Researcher: The binder covers a patch of helices and an adjoining loop on a Sinorhizobium response regulator receiver protein, a surface rich in acidic side chains.

The target sequence is: MTKIVLVDDDDHVRESLENLLESAGFEFRSYSTGEDLLREEGWRECHCLVLDVRMPGITGLEVQSELSERHGVPPVIFLSAQTDPDTIDTALAAGASAFLSKPFDDDELLAVLEHVSSGKD

The starting minibinder, 69 residues long, is: MSRRLRMLIIRAAFFARKVREYKAILRMLRSMDREARTLKEIEFYEYHLDDSIYRFEMAVRKIKRELAQ

Backbone model:
């Protein structure tokens, strides 16, 4: 059973993602802040972590940085309205498995999640 | 039937159900007093009704494309 964890402070985006994930048969858990993810250690025992880049408080890039020194961290993909090349390059250079834009194409997101969550390439 | 077509049909059926669910919720909320909290809830479900309709229509369009090949 594939489990996705997502973090996005936008209630609309979170519900849209949850609906899409449910339609595709994923198990999921969501957080509205990076701080809640980190405090509850929500990344543990999941197959993929989906992060928004810009959030109040700790940003998605800062969450990625905090997790970079941990064990058992799942692949990270970013889903962001902020798509400037510097942000994308920074995320990928830090080890993100993918960077996708909002609004997202449903098939593209699901394909990336399925690929990343099935383990190594 | 291909795996892609099967998944698109399941997705379309899922969002068709979400459309019905959001319409029912909105009918209930619109029958209540127009307090600020209720208006915020109405906005939320209007957004997701529209989002679900869009995703349903996209899935149906993709199904038609698959069948035309």
């Amino acid at each position: 059973m594939t489990k996705i964890v997502l973090v996005d402070d936008d209630d609309h985006v979170r519900e849209s993602l949850e609906n899409l994930l449910e339609s595709a048969g994923f198990e999921f858990r969501s957080y509205s802040t990076g701080e809640d993810l980190l405090r509850e250690e929500g990344w543990r025992e999941c197959h993929c972590l989906v992060l928004d880049v810009r959030m109040p408080g700790i940003t998605g890039l800062e969450v990625q940085s905090e997790l970079s020194e941990r064990h058992g961290v799942p692949p990270v993909i970013f889903l962001s309205a902020q798509t400037d090349p510097d942000t994308i390059d920074t995320a990928l250079a830090a080890g993100a498995s993918a960077f996708l834009s909002k609004p997202f194409d449903d098939d593209e997101l699901l394909a990336v999640l399925e690929h990343v969550s099935s383990g190594k390439d | 039937m291909s795996r892609r077509l099967r998944m698109l049909i399941i997705r379309a059926a899922f969002f068709a159900r979400k459309v019905r669910e959001y319409k029912a919720i909105l009918r209930m909320l619109r029958s209540m007093d127009r307090e600020a909290r209720t208006l915020k809830e109405i906005e939320f479900y209007e957004y997701h009704l529209d989002d679900s309709i869009y995703r349903f229509e996209m899935a149906v369009r993709k199904i038609k494309r698959e069948l035309a090949q």

Modeller: Nothing here comes from an assay, and every structure and binding effect is a model's prediction. Mutations are in the binder, whose two helices contact the target. Each variant is built on and compared with the reference, the best design so far.

Researcher: Take glutamate 35 to aspartate, in a loop without steady target contact, and tyrosine 47 to phenylalanine, in helix 2 against target His12. Do they strengthen binding?

Modeller: Yes, stronger binding is predicted, and this becomes the reference. Phe47 still rests on His12, suggesting the hydroxyl is dispensable, and Asp35 makes no lasting contact. Neither can be credited alone.

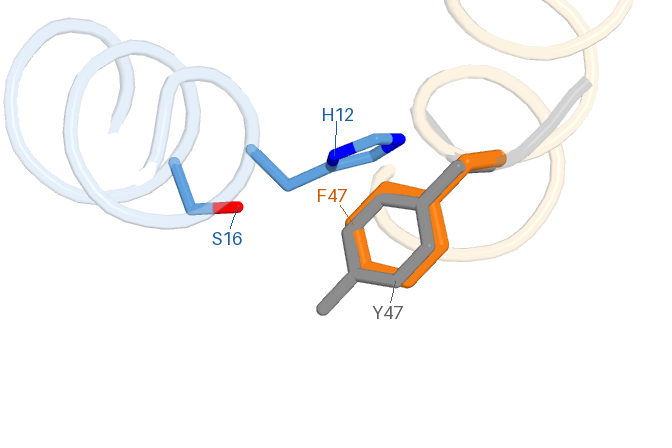
Tyrosine 47 to phenylalanine near target His12 and Ser16, with the old side chain gray, the new one orange and target residues blue. Only one of the repeated predictions is pictured each time, with dashes for its possible hydrogen bonds; some don't hold up in repeat predictions, and the text doesn't count them.

Researcher: Arg11 in helix 1 forms a salt bridge with target Asp107, while Ser52 in helix 2 grazes Asn19. How does arginine 11 to leucine with serine 52 to threonine compare?

Modeller: It falls far short in predicted affinity, with no reliable placement on the target. Leucine cannot pair with a carboxylate, a plausible cause, though threonine may contribute.

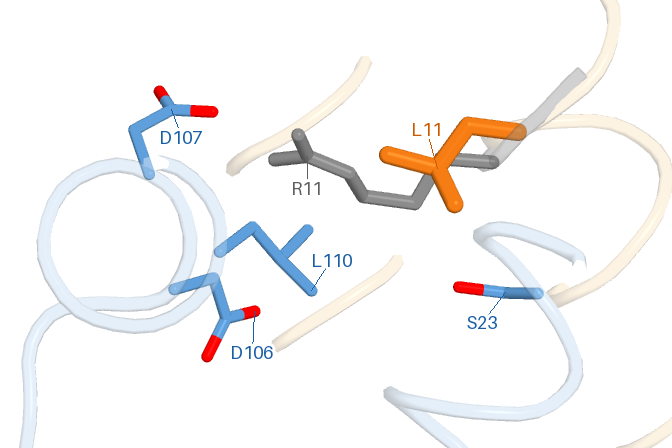
Arginine 11 to leucine, overlaid on the earlier pose, near target Asp106 and Asp107.

Researcher: Phe15 in helix 1 lies against target Asn19 and Leu20, and Phe44 in helix 2 against Asp11, His12 and Glu15. Is phenylalanine 15 to tryptophan with phenylalanine 44 to leucine better, worse or tied?

Modeller: Far worse in the prediction, and the binding arrangement becomes uncertain. Tryptophan may be too bulky, or leucine a poor substitute for a flat ring.

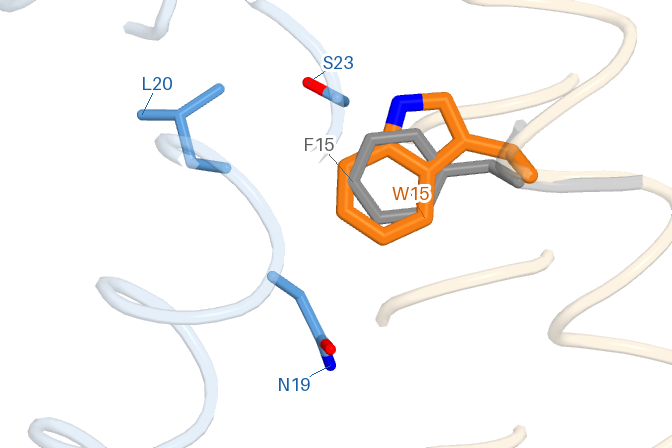
Phenylalanine 15 to tryptophan near target Asn19, Leu20 and Ser23.

Researcher: His48 in helix 2 touches target His12, Glu15 and Ser16. Is binding gained or reduced with histidine 48 to asparagine?

Modeller: Gained, the model predicts, so this is the new reference. Asn48 touches only Glu15, while binder Arg55 gains a hydrogen bond to target Ser16. A smaller polar side chain may let its neighbours settle better.

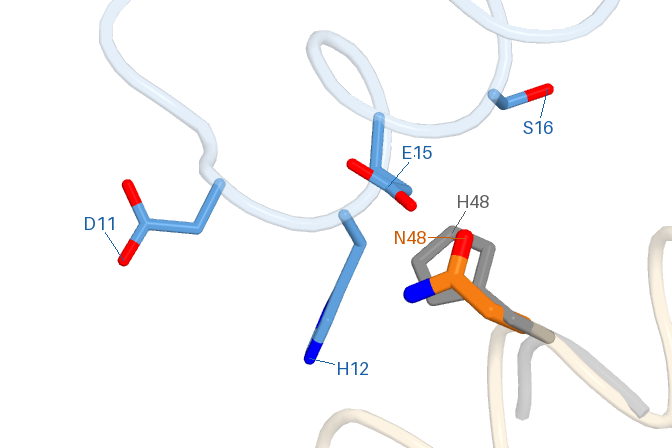
Histidine 48 to asparagine near target His12, Glu15 and Ser16.

Researcher: Ile10 in helix 1 brushes target Ser23, and Arg11 pairs with Asp107. After isoleucine 10 to glutamine and arginine 11 to serine, how well does it bind?

Modeller: Much less well, by prediction. Gln10 skims target Glu22 and Ser23, and Ser11 only Ser23. Binder Arg55 adds contacts, but Lys62 loses its salt bridge to target Asp105. Weaker charge pairing is a likely cause.

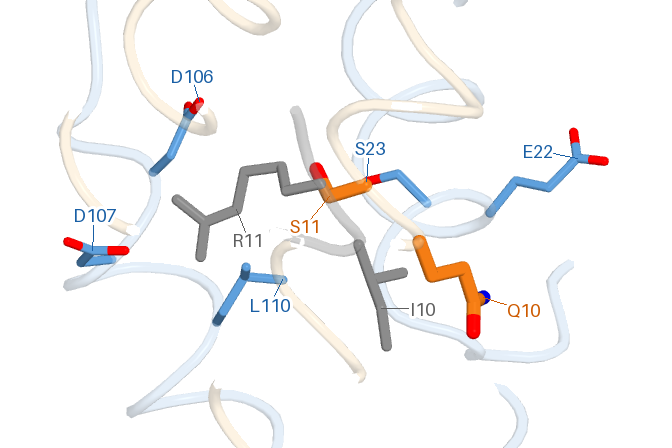
Arginine 11 to serine and isoleucine 10 to glutamine near target Glu22, Ser23 and Asp107.

Researcher: Phe14 in helix 1 covers target Asn19, Glu22 and Ser23, and Lys62 in helix 2 bridges to Asp105 and Asp107. How is binding affected by phenylalanine 14 to leucine with lysine 62 to isoleucine?

Modeller: Very negatively in the model, which finds no dependable arrangement. Losing either the broad ring or the charge facing the aspartates could be responsible.

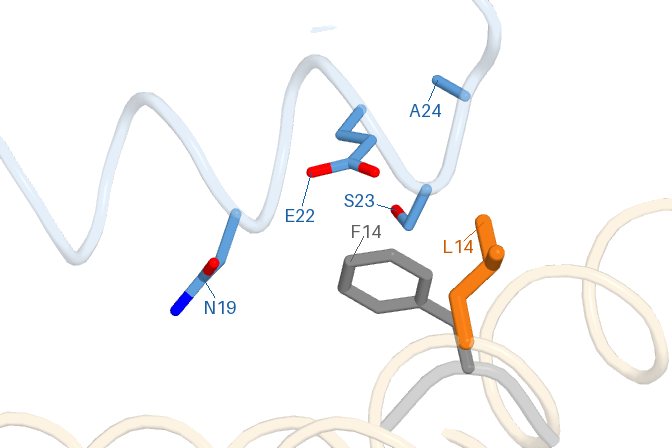
Phenylalanine 14 to leucine, overlaid on the earlier pose, near target Asn19, Glu22 and Ser23.

Researcher: Arg55 in helix 2 hydrogen-bonds to target Ser16 and pairs with Asp106. Does arginine 55 to tyrosine bring stronger binding?

Modeller: No, predicted binding weakens sharply, and the binder's position is unresolved. This lone mutation suggests that a neutral ring cannot replace arginine's charge and flexible reach.

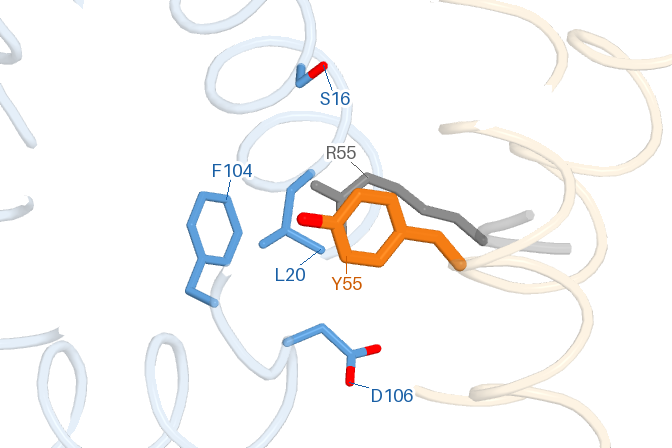
Arginine 55 to tyrosine near target Ser16, Leu20, Phe104 and Asp106.

Researcher: Tyr22 in helix 1 hydrogen-bonds to target Glu15 and Asn19. How does tyrosine 22 to glutamate compare with the reference?

Modeller: Its computed affinity is far lower. The glutamate only brushes Asn19, and both hydrogen bonds go. It probably lacks tyrosine's reach, and its charge may repel Glu15.

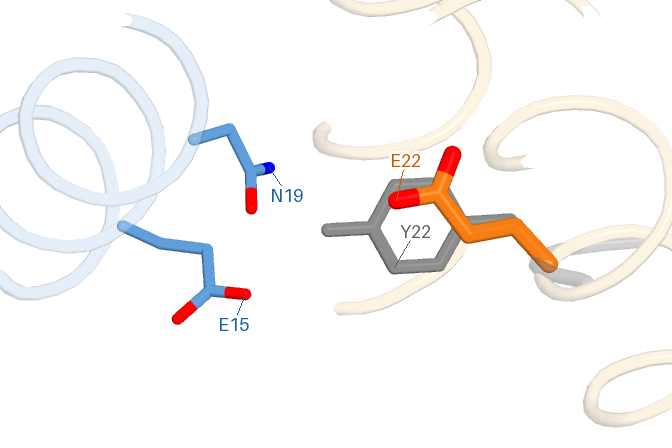
Tyrosine 22 to glutamate near target Glu15 and Asn19.

Researcher: In helix 2, Glu43 hydrogen-bonds to target His12, and Asp51 to Ser16. Better, worse or a tie for glutamate 43 to tryptophan with aspartate 51 to leucine?

Modeller: Worse, as modelled. Both replacements merely graze those partners, binder Arg55 rearranges, and binder Arg4 and Lys62 each lose a salt bridge. Hydrophobic bulk seems a poor exchange for these hydrogen bonds.

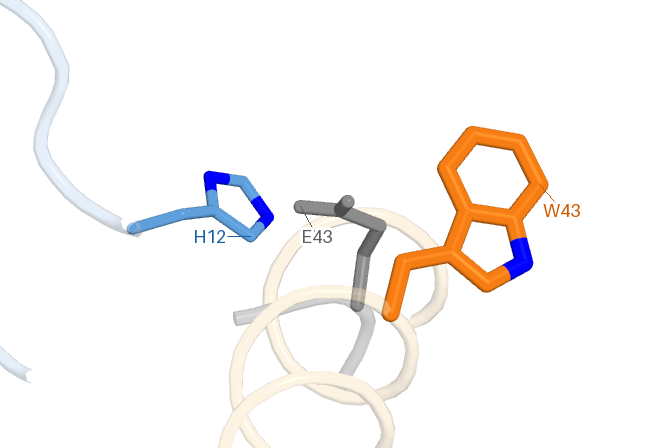
Glutamate 43 to tryptophan beside target His12.

Researcher: Phe15 now rests on target Asn19, and Arg55 holds Ser16 and Asp106. Is binding gained or reduced by phenylalanine 15 to tyrosine with arginine 55 to tyrosine?

Modeller: Greatly reduced in the prediction, with no trustworthy docking. Tyr55 did that by itself, so this says little about Tyr15.

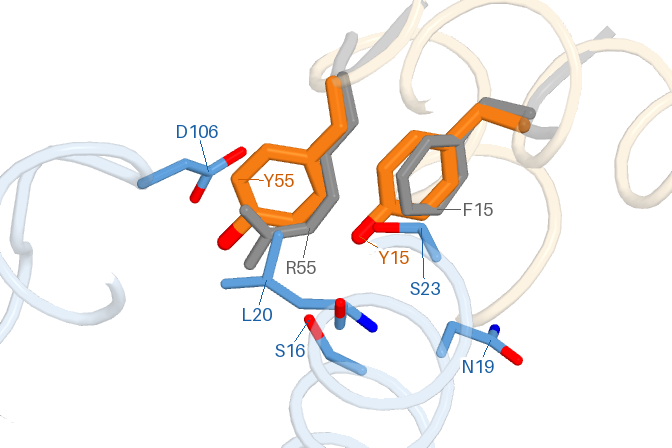
Arginine 55 to tyrosine and phenylalanine 15 to tyrosine, overlaid on the earlier pose, near target Ser16, Asn19 and Asp106.

Researcher: Glu43 bonds to target His12, and Asn48 touches Glu15. How well does it bind after glutamate 43 to aspartate and asparagine 48 to phenylalanine?

Modeller: Less well, the model expects. The shorter Asp43 loses His12. Phe48 touches His12, Glu15 and Ser16, as histidine did, but binder Tyr22 loses its bond to Glu15, and Arg55 its bond to Ser16. A ring here may crowd its neighbours.

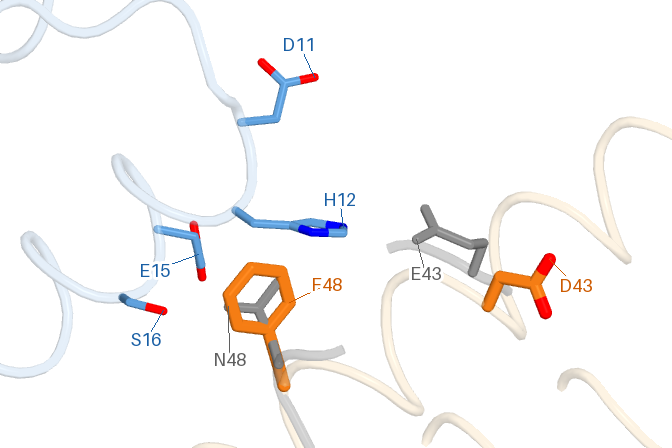
Asparagine 48 to phenylalanine and glutamate 43 to aspartate near target His12, Glu15 and Ser16.

Researcher: Glu43 and Phe44 both meet target His12, with the ring also covering Asp11 and Glu15. What do glutamate 43 to leucine and phenylalanine 44 to asparagine do to binding?

Modeller: They lower it in the prediction. Leu43 makes no lasting contact, and Asn44 just skims His12. Binder Asn48 gains a hydrogen bond to Glu15 while Tyr22 loses its own. The grip around His12 probably loosens.

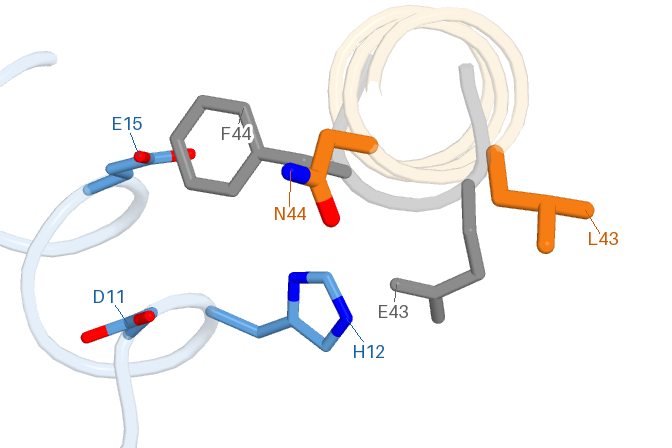
Phenylalanine 44 to asparagine and glutamate 43 to leucine near target Asp11, His12 and Glu15.

Researcher: Tyr22 bonds to target Glu15 and Asn19, and Phe44 covers Asp11, His12 and Glu15. Does tyrosine 22 to lysine with phenylalanine 44 to threonine strengthen binding?

Modeller: No, modelled binding weakens greatly. Lys22 only grazes Asn19, and Thr44 only Glu15. Binder Glu43 and Arg55 also lose hydrogen bonds. Neither charge tried at position 22 reproduces tyrosine's contacts, though threonine may share responsibility here.

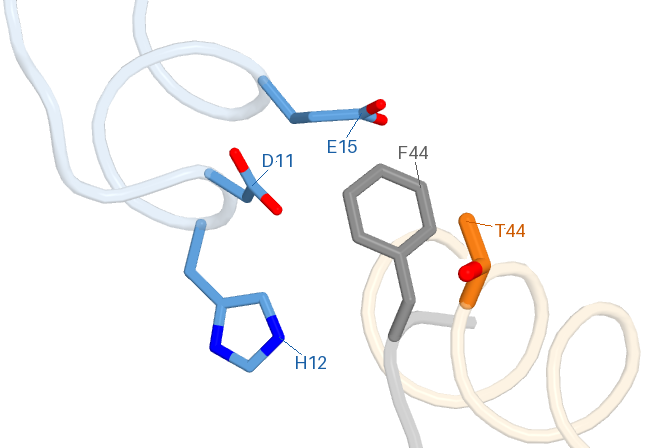
Phenylalanine 44 to threonine near target Asp11, His12 and Glu15.

Researcher: Arg11 and Arg55 pair with target Asp107 and Asp106, respectively. How does arginine 11 to glutamine with arginine 55 to phenylalanine compare?

Modeller: It falls far below the reference in predicted affinity, and the binder moves. Gln11 meets target Leu92 and Phe99, while Phe55 lies against a patch including Ala98, Val112 and Val116. The arginines probably help fix the original orientation.

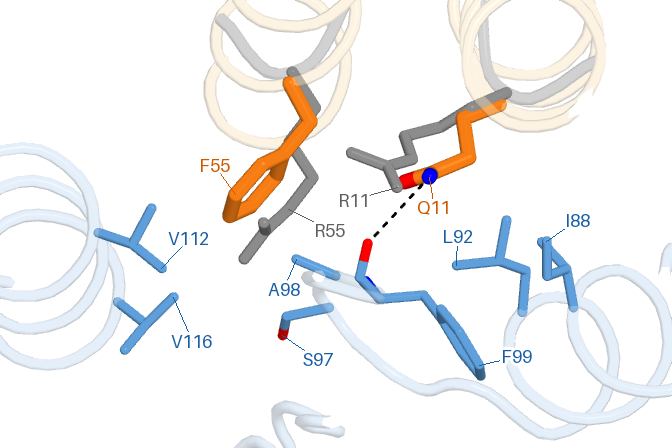
Arginine 55 to phenylalanine and arginine 11 to glutamine, with the old binder overlaid on the new pose, near target Leu92, Phe99 and Val112.

Researcher: Asn48 sits against target Glu15. Would you tag asparagine 48 to arginine better, worse or tied?

Modeller: Far worse, by prediction. Arg48 forms a salt bridge with Glu15, but binder Tyr22 and Glu43 lose their hydrogen bonds to the target. The long side chain seems to disrupt more than it adds.

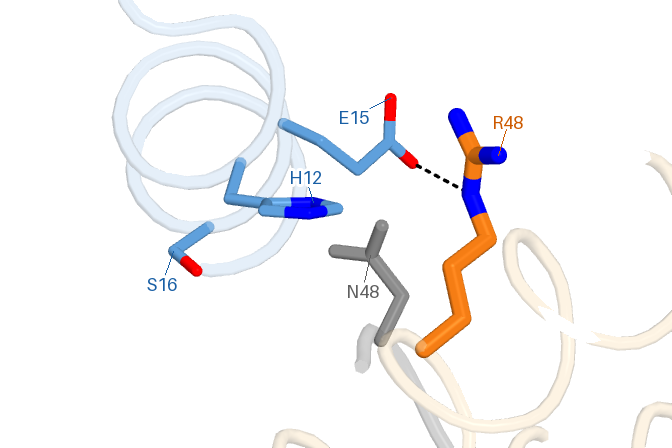
Asparagine 48 to arginine near target His12, Glu15 and Ser16.

Researcher: Phe14 covers target Asn19, Glu22 and Ser23, and Phe44 covers Asp11, His12 and Glu15. Is binding gained or reduced with phenylalanine 14 to leucine and phenylalanine 44 to tyrosine?

Modeller: Heavily reduced, the model predicts. Leu14 keeps the same partners, Tyr44 loses Glu15, and binder Glu43 loses its bond to His12, while Arg17 gains a salt bridge to target Glu22. These shifts don't readily explain so large a drop.

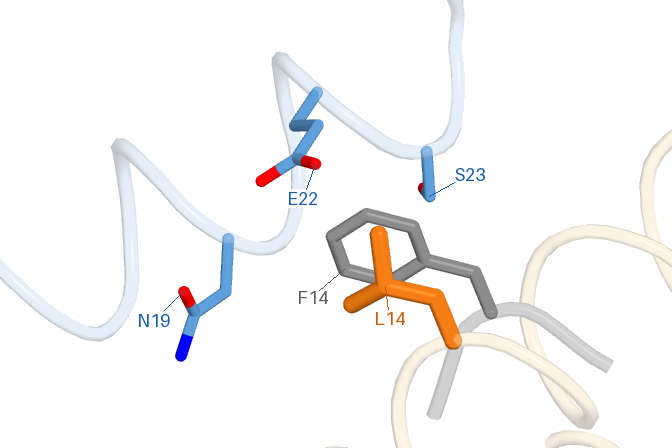
Phenylalanine 14 to leucine near target Asn19, Glu22 and Ser23.

Researcher: In helix 1, Arg4 pairs with target Asp107, and Met28 has no steady contact. How well does it bind after arginine 4 to tyrosine and methionine 28 to glutamate?

Modeller: Better than before in the prediction, making this the reference. Tyr4 lies against Asp107 and hydrogen-bonds to it, while Glu28 stays off the target. Binder Arg11 and Lys62 may already supply enough charge there, though either mutation could account for the gain.

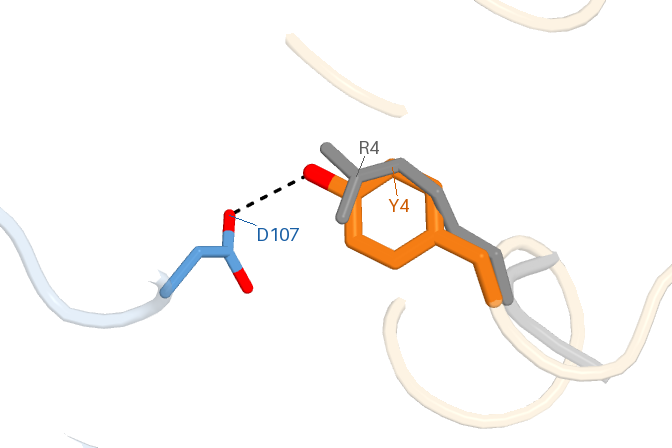
Arginine 4 to tyrosine beside target Asp107.

Researcher: Lys23 in helix 1 and Ala36 in helix 2 have no steady target contact. How is binding affected by lysine 23 to glutamate with alanine 36 to proline?

Modeller: It isn't, really, as far as the model predicts. Neither replacement engages the target, which probably explains the tie, and the reference stays.

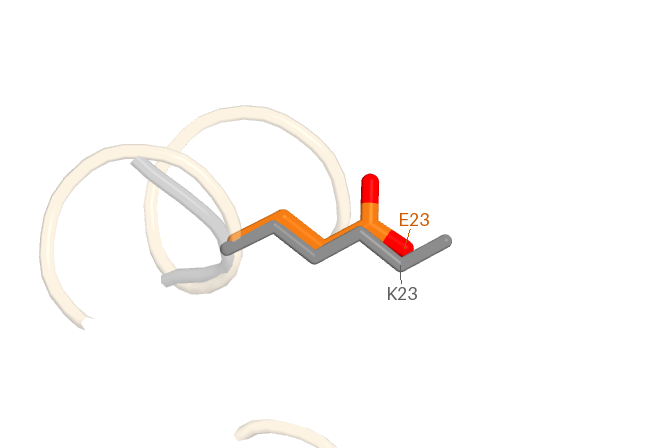
Lysine 23 to glutamate, with no target residue close enough to draw.

Researcher: Which design is best overall?

Modeller: The one carrying Tyr4, Glu28, Asp35, Phe47 and Asn48. It is predicted to bind far better than the start, with a confidently modelled interface.

Its sequence is: MSRYLRMLIIRAAFFARKVREYKAILRELRSMDRDARTLKEIEFYEFNLDDSIYRFEMAVRKIKRELAQ

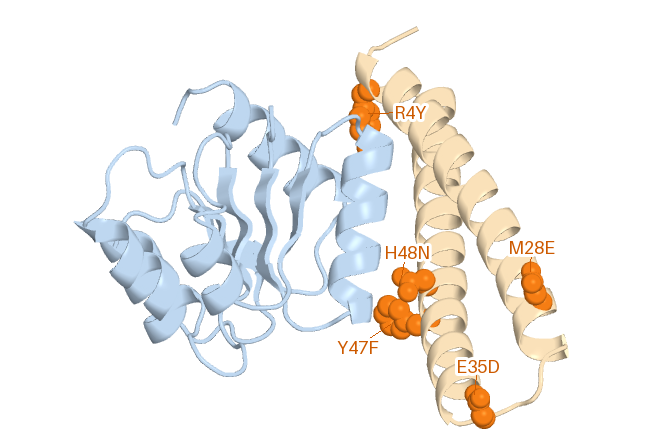
The final complex, with the target pale blue, the binder pale orange and side chains that differ from the start as orange spheres.

Researcher: What does this target want from a binder?

Modeller: The predictions favor positive side chains facing the target's Asp105, Asp106 and Asp107, supplied by binder Arg55, Arg11 and Lys62, with Tyr4 alongside. Binder Arg3 also pairs with target Glu114, though it is never varied. Along the target helix from Asp11 to Ser23, they favor phenylalanines at binder positions 14, 15, 44 and 47, hydrogen bonds from Tyr22, Glu43 and Asp51, and a compact polar residue at 48.

The evidence is clearest at 22, 48 and 55, where mutations appear alone, and the other preferences rest on paired changes. The predictions argue against an aromatic ring at 55, a charge at 22 and bulk at 48, even when that bulk adds a salt bridge.